Side-chain replacements in a minibinder against a Streptomyces oxidoreductase

The starting design is a 64-residue helical minibinder with no reliably predicted position on its target, an NAD(P)-dependent oxidoreductase from an unclassified Streptomyces. Every structure and outcome here is computed, and none has been tested by experiment.

Target sequence, possibly a single domain of the enzyme: MQPFFDVIGSRTWRLGERPEQTNIVKILGNHLIACAIQSLGEAVSLAEGAGVDSGQFVELLTSTLFPGAVYAGYGSMIAERRYQPAGFTTILGRKDLHLALDAATDHDTPLPIGQLLHAVFDQAIADGHGADDWAVIAEQQPRRPPTAKDRDRGIGQPG

Starting binder sequence: MSFDEKLFPLFMKFLAADDPEELEEAKKDLEELEKEADPNDFGAQNLLEYLKIMYEILKEEFEQ

Predicted starting complex, target first:
């Protein structure tokens, strides 16, 4: 088994020789994505509450401060309230978050944001969003009134 | 679909890959999309590099 660390693309990456070291890199990358989704949901919600168009808000930030697929991709999904088809389901997101929290316990390294996100994912699944893309956690925030397109996607249905 | 419209779904395909067959399918898509990549689009190049790293991590994990 050759350790994955010498050269990929234009750089050499030293991540560790044991599978748990390389797996933790993946788990923490996914954790940071979940943090980005939650923070985008909060920011979009507040922007809408203040009368700022969420599509333009997301476009401004992702063309300037936050270029990159994570913020642009999930920001677009949240602004458009588009959570199907799922690229990565809420059920899978909770599983990955649980792996991060287990690793935090194993290494005595707290993840306070991870603890908050676990409750968010639990609520999303309890609300019936387990098969939606995990960006759907943004819908726990107050949102603009649904459009006809949102209603066609199932957004704004009575509880 | 444009290059940018293909890049995010490819990223998500790697997130969701659950077995060696899904991983190798995602790898083929990565190789095809890389042929379209503008070498001066540093954001795209950085994400493609990350996906190559994830491929190696997942491949090793599935071979355990």
């Amino acid at each position: 088994m050759q350790p994955f660390f010498d050269v990929i693309g234009s750089r050499t990456w030293r991540l560790g020789e044991r599978p748990e070291q390389t797996n933790i890199v993946k788990i923490l990358g996914n954790h940071l994505i979940a943090c980005a989704i939650q923070s985008l949901g909060e920011a979009v919600s507040l922007a809408e509450g203040a009368g700022v168009d969420s599509g333009q808000f997301v476009e401004l930030l992702t063309s300037t401060l936050f270029p990159g697929a994570v913020y642009a991709g999930y920001g677009s999904m949240i602004a458009e309230r588009r959570y199907q088809p799922a690229g990565f389901t809420t059920i899978l997101g909770r599983k990955d978050l649980h792996l991060a929290l287990d690793a935090a316990t194993d290494h005595d390294t707290p993840l306070p944001i991870g603890q908050l996100l676990h409750a968010v994912f639990d609520q999303a699944i309890a609300d019936g969003h387990g098969a939606d893309d995990w960006a759907v956690i943004a819908e726990q925030q107050p949102r603009r009134p649904p459009t006809a397109k949102d209603r066609d996607r199932g957004i704004g249905q009575p509880g | 679909m444009s290059f940018d419209e293909k890049l995010f779904p490819l990223f998500m395909k790697f997130l969701a890959a659950d077995d060696p067959e899904e991983l190798e399918e995602a790898k083929k898509d990565l190789e095809e999309l890389e042929k379209e990549a503008d070498p001066n689009d540093f954001g795209a190049q950085n994400l493609l590099e990350y996906l190559k790293i994830m491929y190696e991590i997942l491949k090793e994990e599935f071979e355990q």

Each round makes replacements in the binder, working from the best design so far, and only improvements are carried forward.

Round 1 tries Phe8→Tyr/Met12→His/Glu56→Leu, the first two in helix 1 and the last in helix 3. None of the old residues has a definite target partner. In the prediction, this set underperforms the starting design. The binder still finds no settled position, so contacts cannot explain the decline.

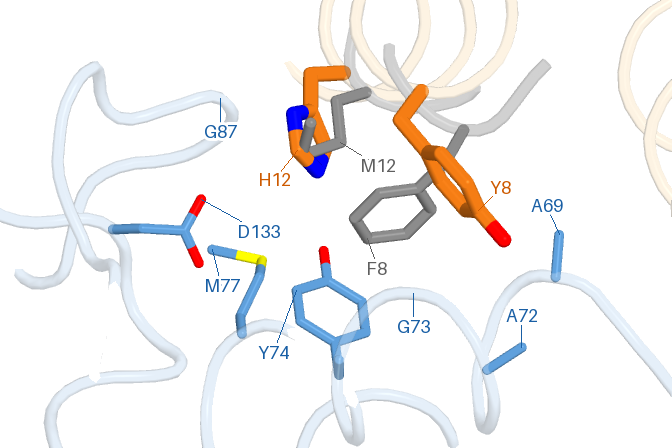
Phe8→Tyr/Met12→His near target Tyr74, Met77 and Asp133, with old side chains gray, new ones orange and target residues blue. Throughout, dashed lines are the polar contacts of just the one model drawn; only those that persist from model to model count as bonds in the text.

Round 2 modifies the binder through Phe8→Met/Ala16→Ser/Tyr50→His, again in helices 1 and 3 and with no known contacts to disturb. Its predicted affinity falls. The placement stays uncertain and offers no structural reason.

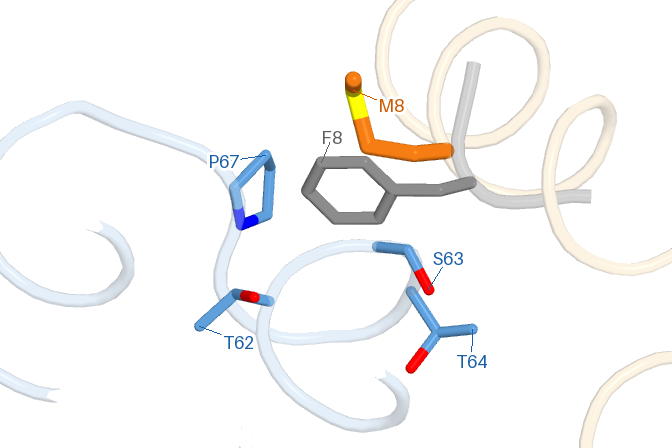
Phe8→Met near target Thr62, Ser63, Thr64 and Pro67, with the old binder laid onto the new pose.

Round 3 turns to Ala16→Met/Glu49→Ile/Glu60→Ile, also at positions with no assigned partners. Predicted binding gets worse. The added hydrophobic surface does not settle the binder on any site, and the starting design stands.

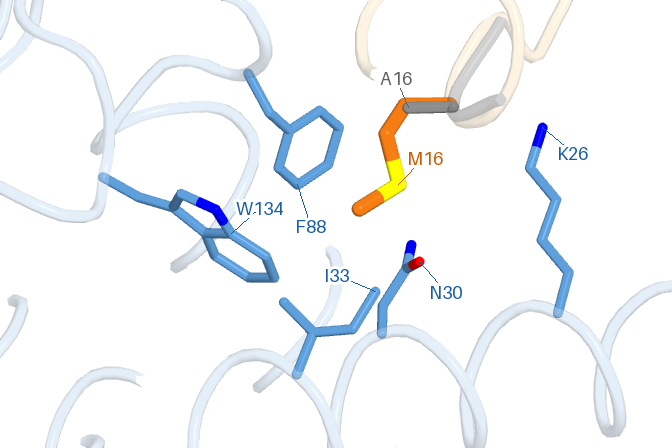
Ala16→Met near target Asn30, Ile33, Phe88 and Trp134, with the old binder superimposed on the new pose.

Round 4 takes Met12→Gln alone, at a helix 1 methionine with no dependable contacts. Swapped into the starting design, it greatly boosts predicted binding. The binder now has a defined position, with Gln12 hydrogen-bonding to target Tyr74 and Asp133 and resting against target Gly87. An amide can both donate and accept hydrogen bonds, so it probably satisfies a polar spot that methionine cannot. Gln12 is carried forward.

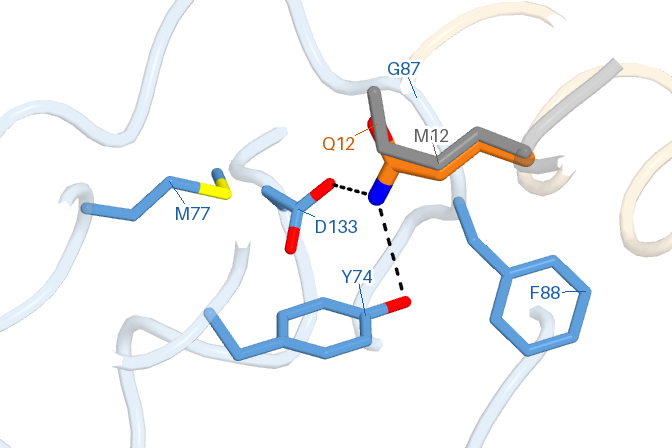
Met12→Gln among target Tyr74, Gly87, Phe88 and Asp133.

Round 5 tests Glu56→Lys, at a helix 3 glutamate with no lasting hold on the target. Under this charge reversal, predicted affinity hardly moves. Lys56 lies against target Phe4 and Asp6 and forms a salt bridge with the aspartate. The pairing may only repay the cost of shedding water and fixing a flexible side chain. Glu56 stays.

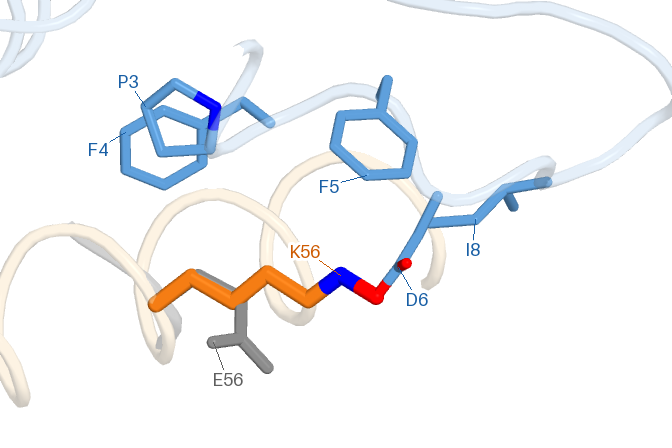
Glu56→Lys beside target Phe4, Phe5 and Asp6.

Round 6 makes Phe8→His. The phenylalanine lies along a helical stretch of the target, touching Ala69, Val70, Gly73, Tyr74 and Met77. When the replacement is modelled, the complex is strongly destabilized. His8 keeps target Gly73 and Tyr74 and hydrogen-bonds to the Ala69 backbone, but loses Val70 and Met77. Binder Leu47 and Glu49 also come away from target Val70 and Ile8, respectively. A hydrogen bond seems a poor exchange for broad nonpolar coverage here.

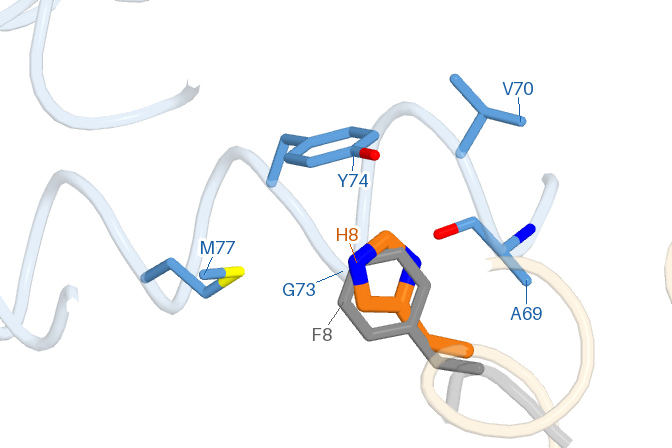
Phe8→His against target Ala69, Val70, Gly73, Tyr74 and Met77.

Round 7 combines Phe11→Val/Gln12→Met/Asp18→Glu. Phe11 touches target Ile33, Val70 and Tyr74, Gln12 holds its hydrogen bonds, and Asp18, in a loop, grazes target Lys95. The set is predicted to underperform the best design so far by a wide margin. The binder loses its defined position. The return to methionine is the likeliest cause, given round 4, although the other replacements may contribute.

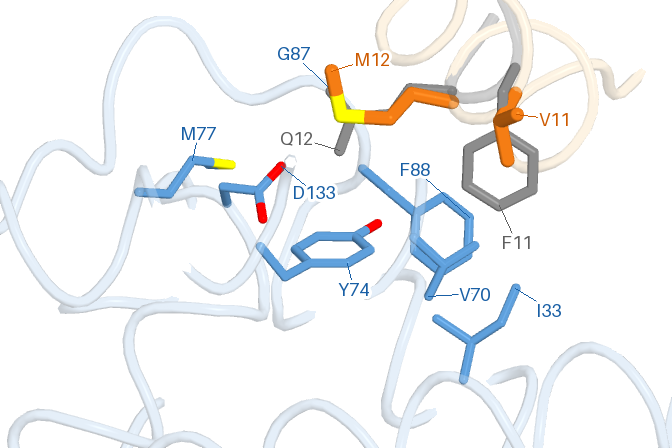
Phe11→Val/Gln12→Met near target Ile33, Val70, Tyr74 and Asp133.

Round 8 alters the binder through Phe11→Val/Gln12→Arg/Met54→Ile. Phe11 and Gln12 both meet target Tyr74, while Met54 in helix 3 leans on target Lys26. Computed affinity falls. Arg12 forms a salt bridge with target Asp133 and touches Tyr74 and Gly87, but lacks the hydrogen bond to the tyrosine. Val11 only brushes target Val70, which binder Phe8 and Leu47 both lose, and Ile54 keeps target Lys26. Charge pairing may not substitute for the amide, but this round does not isolate that effect.

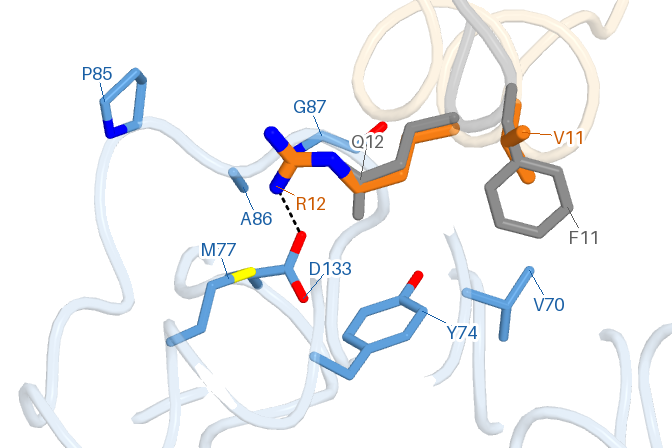
Phe11→Val/Gln12→Arg near target Val70, Tyr74, Gly87 and Asp133.

Round 9 brings Phe8→Leu/Ala16→Phe/Met54→Glu. Phe8 covers the patch around target Gly73, Ala16 just reaches target Gly87 and Phe88, and Met54 meets target Lys26. Predicted binding gets much worse, and no reliable placement remains. Losing the ring at position 8 or crowding the target loop at position 16 could each be responsible, and the glutamate's part is unknown.

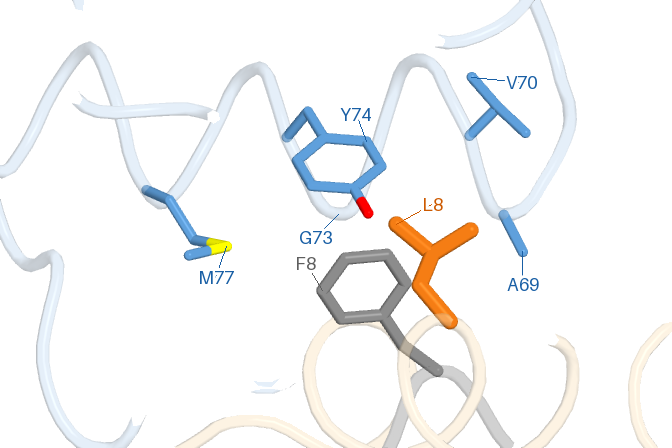
Phe8→Leu beside target Ala69, Val70, Gly73, Tyr74 and Met77.

Round 10 tries Ile57→Trp, where the helix 3 isoleucine sits against target Thr22 and Lys26. Swapped into the best design so far, it impairs modelled binding. Trp57 keeps those partners and adds target Leu15 and Val25, but binder Phe11, Leu47 and Glu49 lose target Tyr74, Val70 and Ile8, respectively. The bulky ring may gain its local contacts by nudging the rest of the binder out of place.

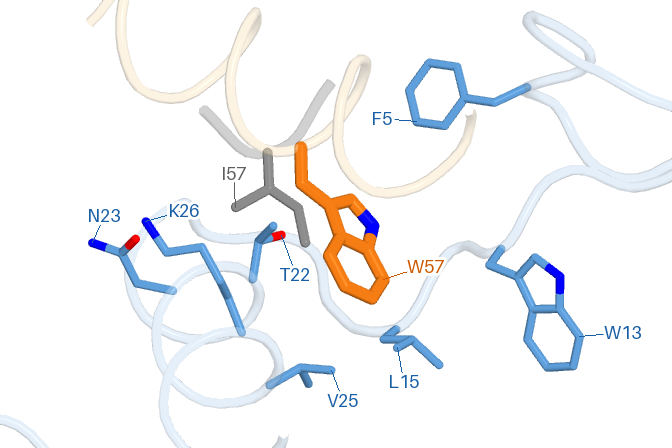
Ile57→Trp among target Leu15, Thr22, Val25 and Lys26.

Round 11 introduces Gln12→Tyr/Ile53→Phe/Leu58→Glu. Gln12 links target Tyr74 and Asp133, Ile53 rests on target Trp13, and Leu58 touches target Lys26. Under these replacements, predicted affinity moves sharply downward. The binder no longer settles anywhere with confidence. A tyrosine may be too large and rigid for the glutamine's site, though the blame cannot be divided.

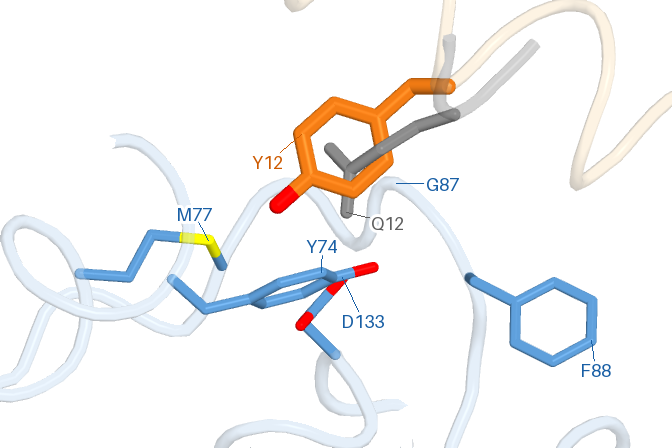
Gln12→Tyr near target Tyr74, Gly87 and Asp133.

Round 12 makes Gln12→Asn/Ile53→Val/Glu56→Pro, changing the hydrogen-bonding glutamine, the isoleucine on target Trp13 and a glutamate with no regular partner. The modelled complex is greatly destabilized. Asn12 touches target Gly87 but makes neither hydrogen bond, and helix 1 loses contacts with target Ala69, Val70 and Tyr74. Val53 meets target Ile8 and Trp13, and Pro56 meets target Asp6. Asparagine is probably too short, and a proline within helix 3 may add strain.

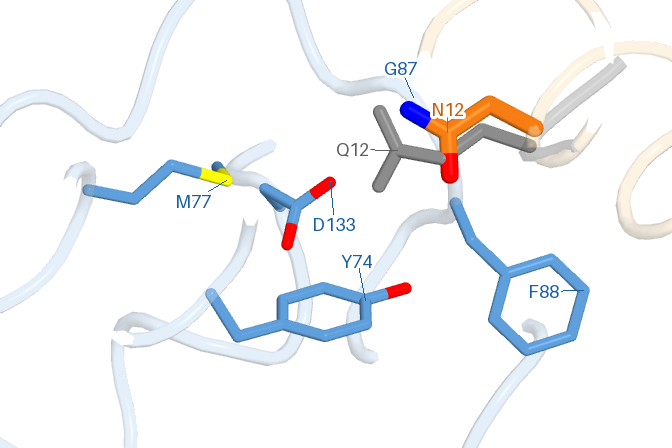
Gln12→Asn near target Tyr74, Gly87 and Asp133.

Round 13 tests Gly43→Pro, early in helix 3, where the glycine makes no consistent contact. The variant is predicted to outperform the best design so far. Pro43 sits against target Pro67 and binder Leu15 gains target Trp134, while binder Glu49 loses target Ile8. Proline is often well tolerated at the start of a helix, and here it probably stiffens the backbone while adding a nonpolar contact. It is carried forward with Gln12.

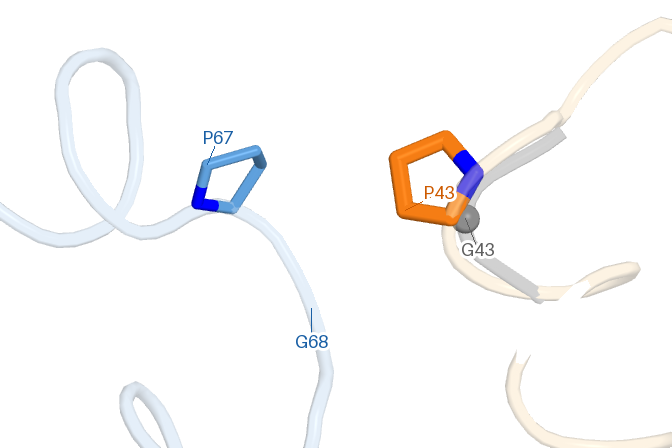
Gly43→Pro beside target Pro67 and Gly68.

Round 14 changes the binder through Ile53→Val alone, shortening the side chain that rests on target Trp13. Predicted affinity holds about steady. Valine reaches the same tryptophan, so the extra carbon appears dispensable. Ile53 stays.

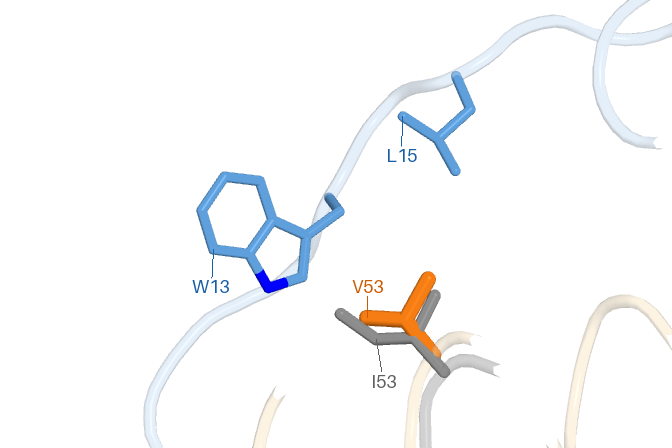
Ile53→Val beside target Trp13 and Leu15.

Round 15 comes to Phe8→Leu on its own, replacing the ring that spans the target from Ala69 to Met77. Predicted binding gets far worse. Leu8 retains only target Gly73 and Tyr74. Binder Phe11 loses target Val70 and Tyr74, binder Leu15 loses target Trp134, and new contacts elsewhere do not compensate. Together with the histidine result, this suggests that the patch needs a side chain both broad and nonpolar.

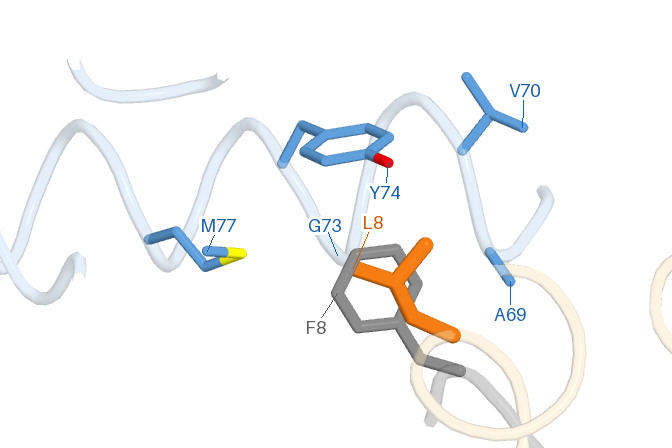
Phe8→Leu against target Ala69, Val70, Gly73, Tyr74 and Met77.

Round 16 tries Leu47→Arg, at a helix 3 leucine in contact with target Val70. Swapped in, it severely impairs predicted binding. The binder's placement becomes uncertain, plausibly because a long, charged side chain cannot be buried against this nonpolar surface.

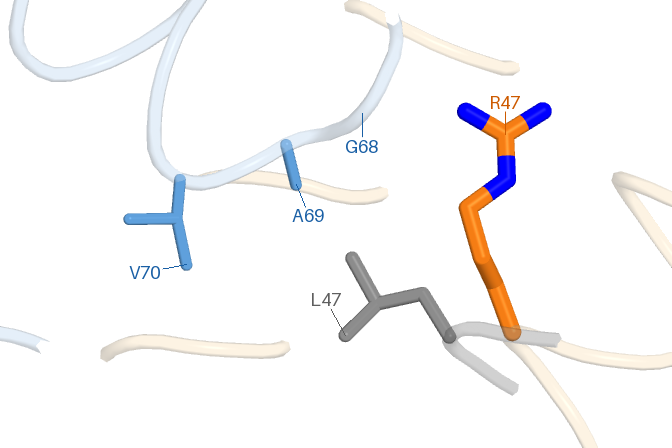
Leu47→Arg near target Gly68, Ala69 and Val70.

Round 17 combines Ile53→Val/Met54→Ile/Leu58→Asp. Ile53 touches target Trp13, and the other two lie against target Lys26. Under this set, computed affinity moves upward. Each new residue keeps its predecessor's partner, Asp58 adds a salt bridge to target Lys26, and binder Ile57 picks up contact with that lysine too. Since Val53 is neutral alone, the salt bridge is a plausible source of the gain, but it cannot be separated from Ile54. All three are carried forward.

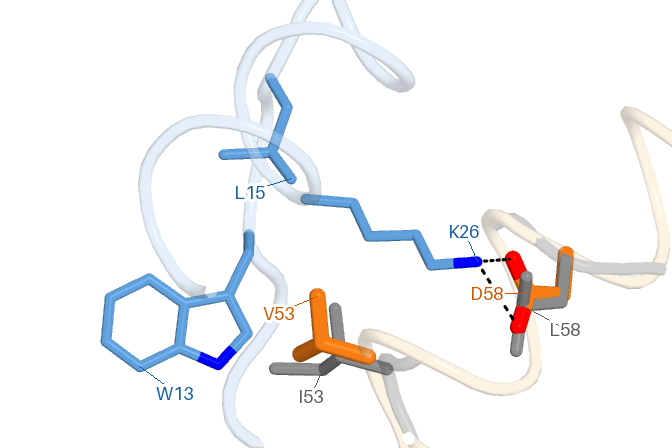
Ile53→Val/Leu58→Asp near target Trp13, Leu15 and Lys26.

Round 18 makes Phe11→Val/Glu31→Asp/Leu48→Ile. Phe11 contacts target Ile33, Val70 and Tyr74, whereas Glu31 in helix 2 and Leu48 in helix 3 have no persistent partners. When the set is modelled, the complex is stabilized. Val11 touches only target Val70, and Asp31 and Ile48 stay off the interface. Binder Asp4 and Leu47, however, gain target Ala69, and binder Gln12 now also presses against target Tyr74. The smaller valine may let its neighbours settle closer, but it also appears in the unfavorable sets of rounds 7 and 8, where Gln12 is lost, and cannot be credited alone. The whole set is kept.

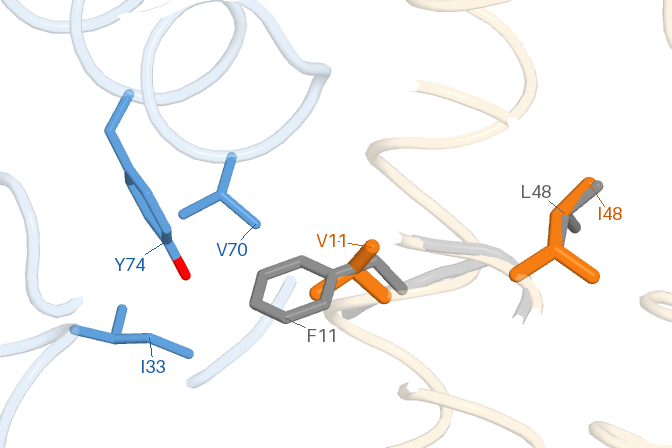
Phe11→Val/Leu48→Ile with target Ile33, Val70 and Tyr74.

Round 19 tries Leu23→Val/Glu25→Ala/Lys28→Arg, all in helix 2 and none in sustained contact with the target. In the prediction, the set roughly matches the best design so far. The new residues do not engage the target either, which probably explains the flat result, and they are not kept.

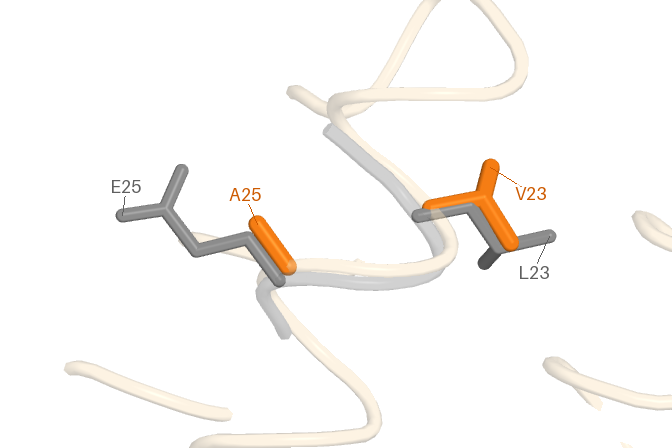
Leu23→Val/Glu25→Ala, with no target residue near enough to draw.

The best design overall is the one from round 18. It carries Phe11→Val/Met12→Gln/Glu31→Asp/Gly43→Pro/Leu48→Ile/Ile53→Val/Met54→Ile/Leu58→Asp, has a confidently modelled interface, and is predicted to bind far better than the starting design.

Final binder sequence: MSFDEKLFPLVQKFLAADDPEELEEAKKDLDELEKEADPNDFPAQNLIEYLKVIYEIDKEEFEQ

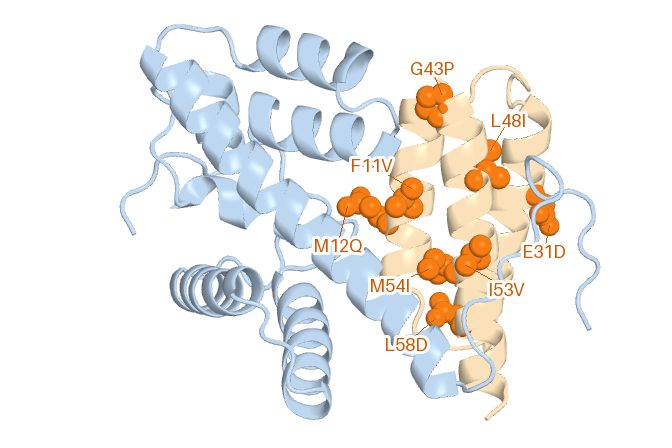
The final complex, with the target pale blue, the binder pale orange and side chains that differ from the start shown as orange spheres.

Against this target, the predictions favor a binder that presents helices 1 and 3. In helix 1, the clearest preferences are glutamine at position 12, long enough to hydrogen-bond to target Tyr74 and Asp133, and phenylalanine at position 8, covering target Ala69, Gly73, Tyr74 and Met77. With these in place, a small nonpolar residue at 11 can suffice against target Val70.

In helix 3, they favor proline at 43 against target Pro67 and leucine at 47 against target Ala69 and Val70. Moderately sized aliphatic residues suit position 53 on target Trp13, 54 on target Lys26, and 57 on target Thr22 and Val25. Aspartate at 58, paired with target Lys26, is favored as part of its set.

The predictions argue against replacing Gln12, using histidine or leucine at 8, putting arginine at 47, or enlarging 57 to tryptophan. Extra contacts are no guarantee of improvement: a salt bridge from position 56 brings no clear predicted gain, and local packing can come at the expense of the rest of the interface.